Researcher: What surface does the binder cover? The target is the Mrr-like N-terminal domain of a Pseudomonas restriction system protein: MTNIEKFDEIASKLLSYLGATFPIPSNVGLGSLRLKESAKGTFDPVTETTTGGEPETEDEKYFTPTVAWLEQAGYIQKSKAGHHHGLVLTEKGLDLLGIAPSALTRQG

The starting nanobody, numbered sequentially along its chain, is: QVQLQESGGGLVQPGGSLRLSCAASGSSISTYSMGWYRQPPGKQREWVATITSSGTTLYADSVKGRFAISRDNAKNTVYLQMNDLKPEDTAVYYCNALRLLRASWGQGTQVTVSS

Predicted complex (target, then binder):
Amino acid sequence: MTNIEKFDEIASKLLSYLGATFPIPSNVGLGSLRLKESAKGTFDPVTETTTGGEPETEDEKYFTPTVAWLEQAGYIQKSKAGHHHGLVLTEKGLDLLGIAPSALTRQG
Amino acid sequence: QVQLQESGGGLVQPGGSLRLSCAASGSSISTYSMGWYRQPPGKQREWVATITSSGTTLYADSVKGRFAISRDNAKNTVYLQMNDLKPEDTAVYYCNALRLLRASWGQGTQVTVSS
């Protein structure tokens, strides 16, 4: 899977998810999007070694950079509303998904 | 540009099942993330399910365990299997195709769940 295809897969899931949560800021992680997370190793304090665990997944590698790019490009934003914080769609993101509320929609 | 046509909607009793189809033309869907959205009467369009080009899926909470999205790239078609239907599932259902931050939409198919 190419880097562009990986970006596109993560972006599609994230934007769809945030479409369901708008306008409430959401703390979105890999689990929220059913992306693969690597198993963590177990530290043994007697031997001072870590055993087990899995390498970083491609989903882990591309998740944070994809989120950052979408924010910088104006599709999503970080937001805080009361005790809620996390990601929310912008108007540009809403328009892409065809779900902009009538209060934000203009003809033509 | 991909063109989309939904079918398979209709009238069904609560607890019943329907399978929606979304036939694509103009381009292969193999590199698209495909999705289903719905617009209930008098409400805004809302997301239902997504299937990525690699076949991974994501569902809205209101449909988890009842709906299943699938794709058949050889037939250039996406499906939504809807089980245990409820009156709140009544809506026009739209298919979309998303690639590189561009979306294409179908015309929609009506699903009515009524006793």

Modeller: Mostly a helical face. It includes the target's charged and polar D8, E9, S12, K13 and S16, flanked by L33 and R34 and by a hydrophobic patch around W69, Y75, L96 and I99. Every structure and binding effect here is computed, and none of these binders has been made or tested.

Researcher: In the binder's CDR3, L98 rests against target S12 and L96, and L100 hydrogen-bonds through its backbone to target D8. Do L98→F and L100→F together make binding less effective?

Modeller: No, the prediction is more effective, and this candidate becomes the working design. F98 adds target L15, and F100 adds target I4 while keeping the backbone bond. Nearby, binder S54 gains a backbone bond to target E9 as binder T52 loses its bond there, and binder L101 trades target L70 for F7. The rings probably cover more nonpolar surface, though neither can be credited alone.

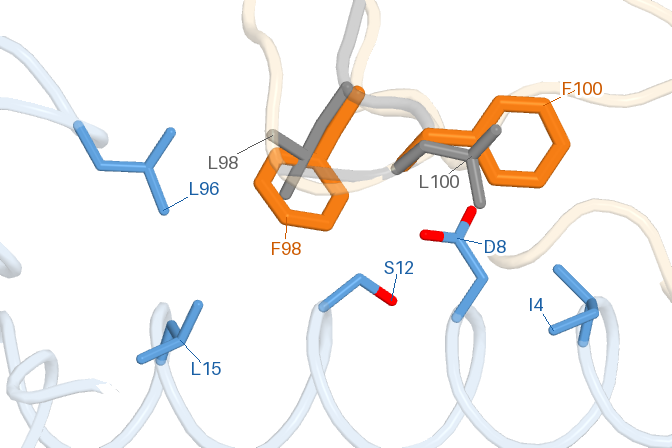
L98→F and L100→F beside target I4, D8, S12, L15 and L96, with old side chains gray, new ones orange and target residues blue. Only one of the repeated predictions is pictured each time, with dashes for its possible hydrogen bonds; the description keeps to bonds found in a majority of the models.

Researcher: L58 in CDR2 lies against target K13, Y17, L33 and R34, and F100 touches target I4 and D8. Is L58→F with F100→L expected to enhance or reduce affinity?

Modeller: To reduce it greatly. The binder has no reliable placement, so its new contacts are unknown. Crowding at 58 is plausible, but the two changes are confounded.

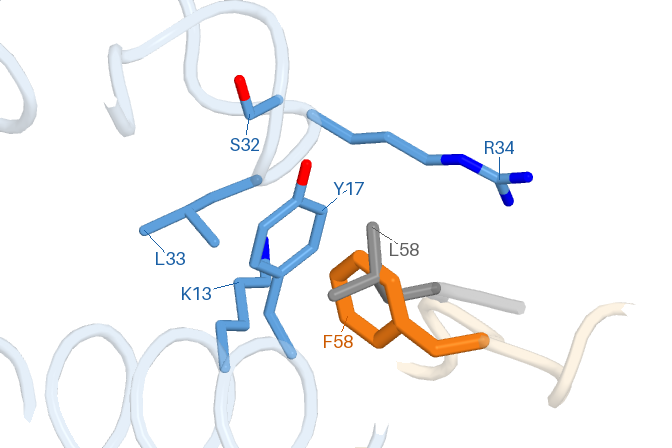
L58→F with target K13, Y17, S32, L33 and R34.

Researcher: Also in CDR2, T50 hydrogen-bonds to target S16, and S53 grazes target E9. What do T50→V and S53→D do to binding?

Modeller: They weaken it sharply in the prediction, leaving the binder's position uncertain. Valine lacks the hydroxyl for that bond, and aspartate could repel target E9. Either might be responsible.

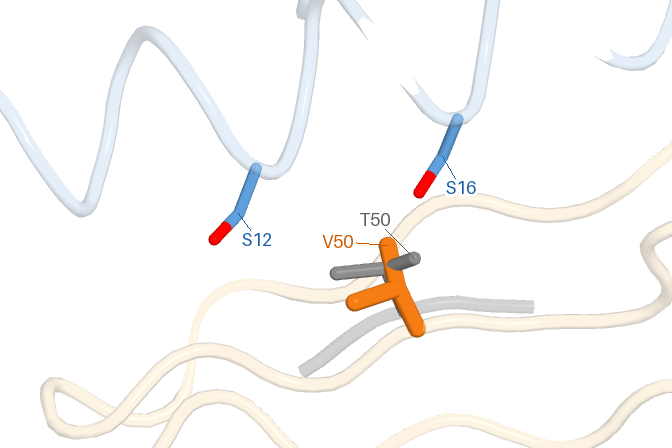
T50→V with target S12 and S16.

Researcher: Binder F98 contacts target S12, L15 and L96. Does F98→T favour binding or disfavour it?

Modeller: The model strongly disfavours it. Threonine only brushes target D8, and binder S54 loses its backbone bond to target E9. The side chain seems too short to fill the ring's space.

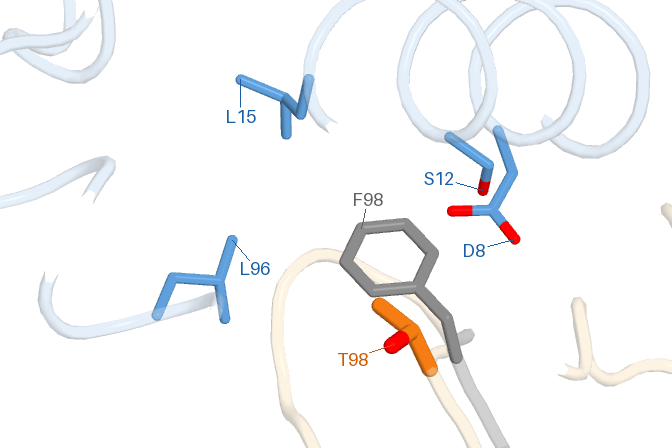
F98→T with target D8, S12, L15 and L96.

Researcher: L101 in CDR3 nestles among target F7, W69, Y75 and L96. Briefly, what is the expected effect of L101→P?

Modeller: Diminished binding. Proline keeps just a faint contact with target L96, and the binder shifts. Its S33 switches hydrogen-bond partner from target S12 to S16, while its W47 and T50 lose S16. Binder F98 and F100 pick up target L97 and F7 respectively, apparently without compensating. Proline probably both underfills the hydrophobic patch and constrains the loop.

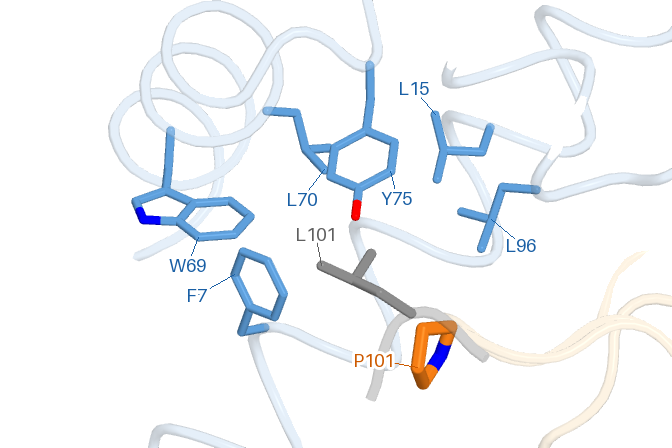
L101→P with target F7, L15, W69, L70, Y75 and L96.

Researcher: T52 in CDR2 sits against target E9 and K13. Does T52→H make the binder less effective?

Modeller: Yes, far less, as predicted. No dependable binding arrangement emerges. The ring may be too bulky for a spot so close to the target helix.

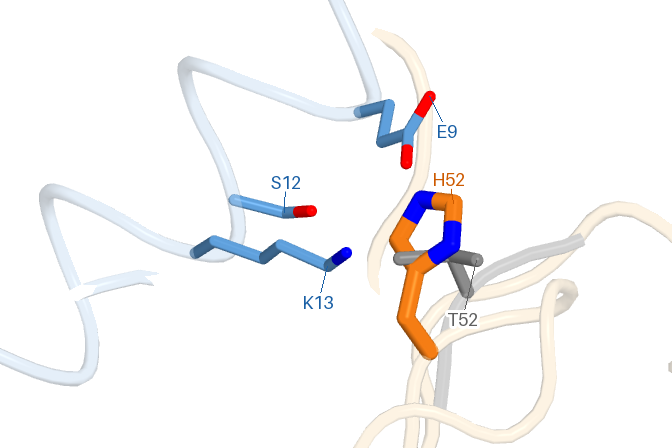
T52→H with target E9, S12 and K13.

Researcher: T57 in CDR2 only skims target K13 and R34. Should T57→W raise or lower affinity?

Modeller: It is expected to raise it, and W57 joins F98 and F100 in the working design. It lies against target R34 and forms a backbone hydrogen bond with it. Tryptophan's broad ring suits arginine's long chain and positive charge, which may explain the gain.

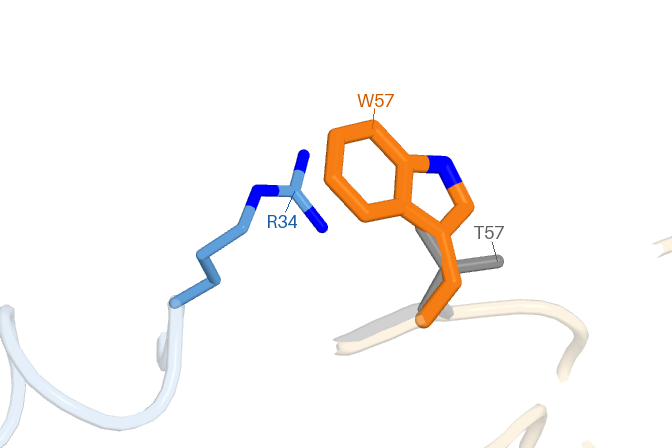
T57→W with target R34.

Researcher: T56 in CDR2 hydrogen-bonds to target K13, and F98 meets target S12, L15 and L96. What do T56→S and F98→Y do?

Modeller: Nothing notable. Predicted binding holds steady, so the working design stands. Serine keeps the bond to target K13. Tyrosine lies against target D8 and S12 and hydrogen-bonds to D8, but gives up L15 and L96, while binder L101 loses target F7. The polar gain may offset the lost packing.

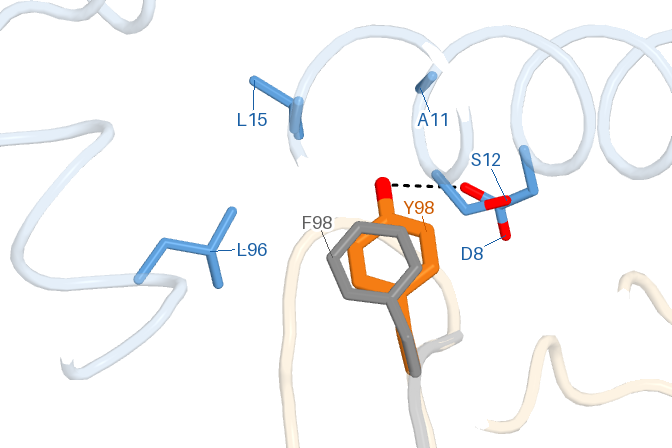
F98→Y with target D8, A11, S12, L15 and L96.

Researcher: Binder T52 contacts target E9 and K13, while R102 in CDR3 just grazes target L96. Is T52→S with R102→K favourable or unfavourable?

Modeller: Unfavourable, by the prediction. Serine keeps target E9 but loses K13, and binder S54 loses its backbone bond to E9. Lysine stays as peripheral as arginine. I suspect threonine's missing methyl group, though this pair cannot establish that.

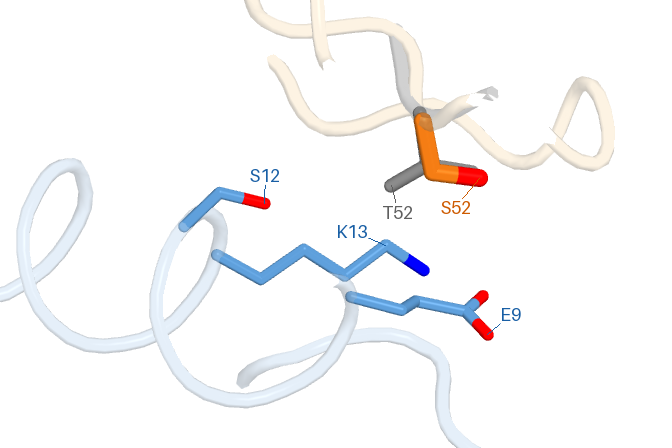
T52→S with target E9, S12 and K13.

Researcher: In short, what should R102→V do, given arginine's light touch on target L96?

Modeller: No effect is expected. Valine makes the same marginal contact, suggesting that the positive charge contributes little.

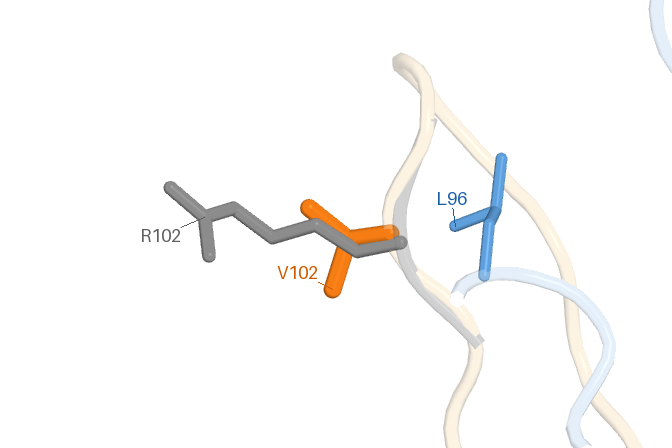
R102→V with target L96.

Researcher: Does F98→H, replacing the ring against target S12, L15 and L96, leave the binder less effective?

Modeller: Yes, less effective in the model. Histidine hydrogen-bonds to target S12 but loses both leucines. Since tyrosine was tolerated, a polar group seems acceptable here, provided the ring is large enough.

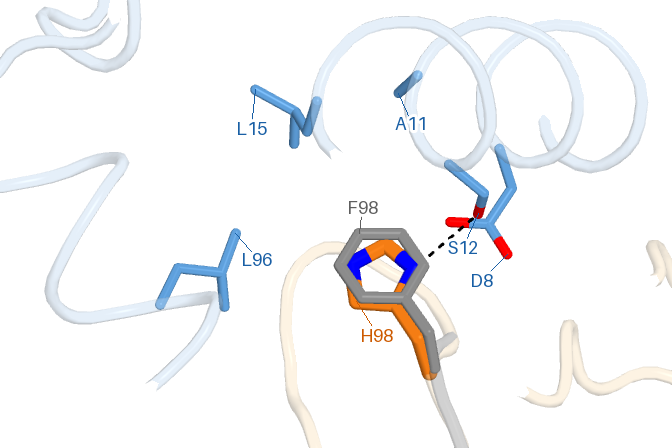
F98→H with target D8, A11, S12, L15 and L96.

Researcher: S54 in CDR2 has backbone and side-chain hydrogen bonds to target E9, and T56 bonds to target K13. Would S54→A with T56→W enhance or reduce affinity?

Modeller: A large reduction is expected, and the binder cannot be placed with confidence. Both hydroxyls vanish and a bulky ring arrives. Lost bonds, crowding or both could explain it.

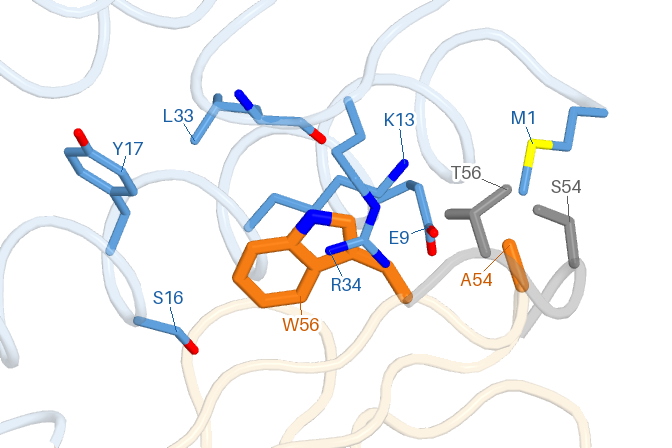
S54→A and T56→W with target M1, E9, K13, S16, Y17, L33 and R34.

Researcher: Binder F100 touches target I4 and has a backbone bond to target D8. What does F100→A do to binding?

Modeller: Predicted binding is about the same. Alanine loses target I4 but keeps the bond to D8, which needs no particular side chain. The ring looks dispensable, hinting that the first candidate's gain came mainly from F98. The working design keeps F100.

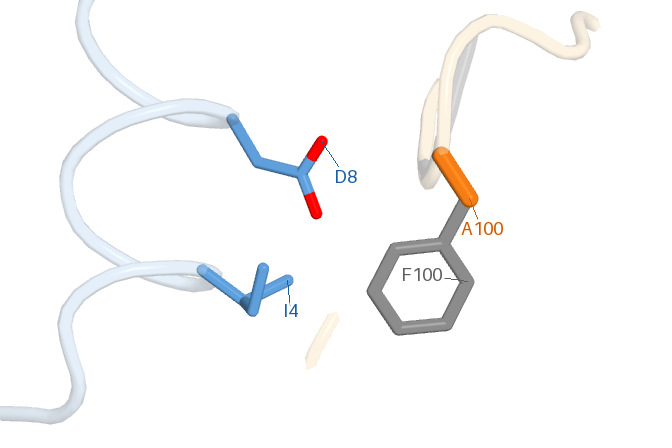
F100→A with target I4 and D8.

Researcher: Does R102→I, at the fringe of target L96, favour or disfavour binding?

Modeller: Neither, the prediction suggests. Isoleucine also hardly reaches that leucine, so its hydrophobic surface probably has little to pack against.

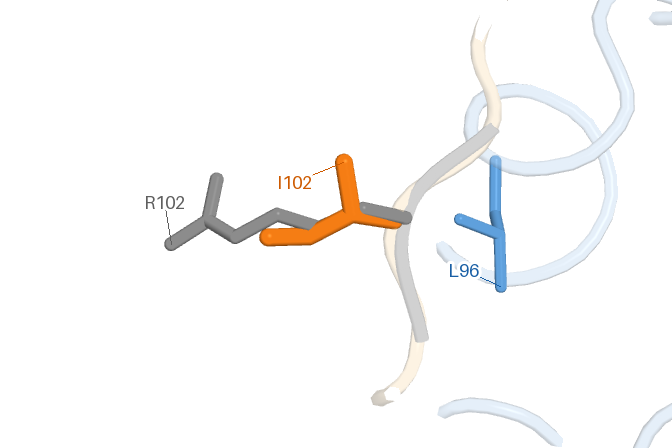
R102→I with target L96.

Researcher: And the short answer for R102→H, at that same glancing contact with target L96?

Modeller: Again, no expected effect. Histidine remains at the edge too. This tolerance makes T52→S the likelier cause of the earlier loss alongside R102→K.

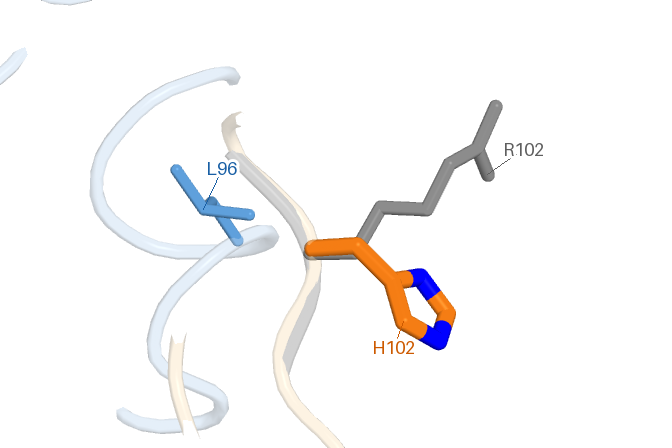
R102→H with target L96.

Researcher: Binder L58 is surrounded by target K13, Y17, L33 and R34. Does L58→F on its own make binding less effective?

Modeller: Yes, far less in the prediction, with no trustworthy placement. This change alone could therefore account for the loss seen with F100→L. Leucine probably fits a recess too tight for a rigid ring.

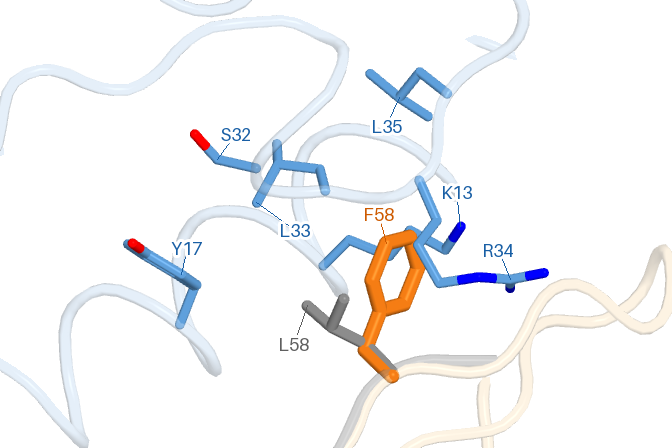
L58→F laid onto the working design's pose, with target K13, Y17, S32, L33, R34 and L35.

Researcher: Is T56→L, at the hydrogen bond to target K13, expected to enhance or reduce affinity?

Modeller: To reduce it greatly. Leucine loses the bond and makes only slight contact with target E9 and K13. Given serine's tolerance, this charged spot seems to need a small side chain with a hydroxyl.

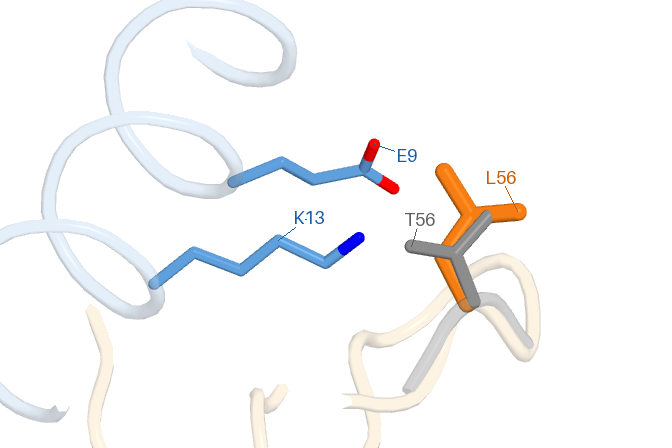
T56→L with target E9 and K13.

Researcher: What does T56→L do together with A103→G? Threonine bonds to target K13, and the CDR3 alanine brushes target L96.

Modeller: Modelled binding weakens sharply. Leucine again just skims target E9 and K13, and glycine has no lasting target contact. T56→L did as much alone, so glycine offers no evident rescue, and its own effect is unclear.

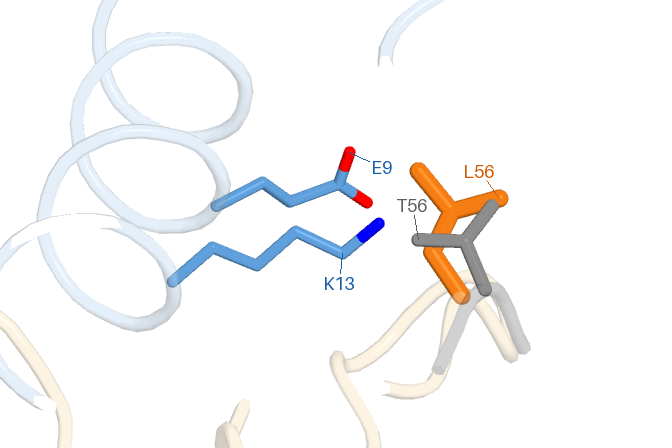
T56→L, from the candidate also carrying A103→G, with target E9 and K13.

Researcher: Which design comes out best overall?

Modeller: The one carrying T57→W, L98→F and L100→F. It is predicted to bind far better than the start, with moderate confidence in its interface: QVQLQESGGGLVQPGGSLRLSCAASGSSISTYSMGWYRQPPGKQREWVATITSSGTWLYADSVKGRFAISRDNAKNTVYLQMNDLKPEDTAVYYCNAFRFLRASWGQGTQVTVSS

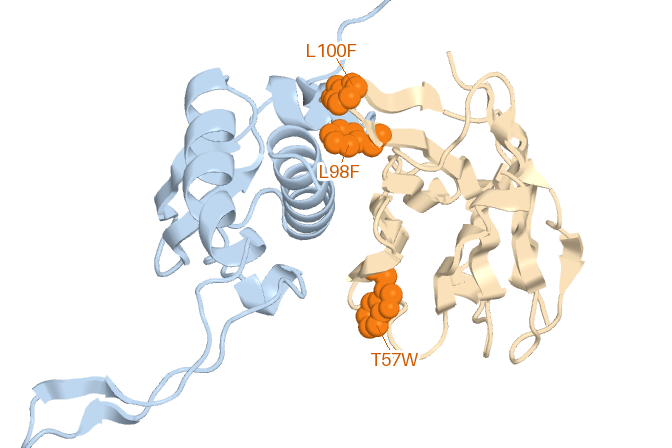
The final complex, with the target pale blue, the binder pale orange and side chains that differ from the start as orange spheres.

Researcher: What does this target want from a binder?

Modeller: The predictions favour compact polar residues facing its charged helix. That means threonine at binder 52, against target E9 and K13, and threonine or perhaps serine at 56, bonding to K13. Binder T50 and S54 bond to target S16 and E9 and look worth keeping, although neither was changed alone.

Beside those, they favour tryptophan at binder 57 against target R34, and leucine at 58 among target K13, Y17, L33 and R34. In CDR3 they favour a large aromatic at 98, phenylalanine or possibly tyrosine, and leucine at 101 for target F7, W69, Y75 and L96. Binder 100 seems to contribute mainly its backbone, and 102 accepts varied side chains. Binder S33 and the framework's Y37, Q44, R45, W47 and W105 also touch the target, but were never varied.

The predictions argue against histidine at binder 52, bulky hydrophobic residues at 56, phenylalanine at 58, threonine or histidine at 98, and proline at 101.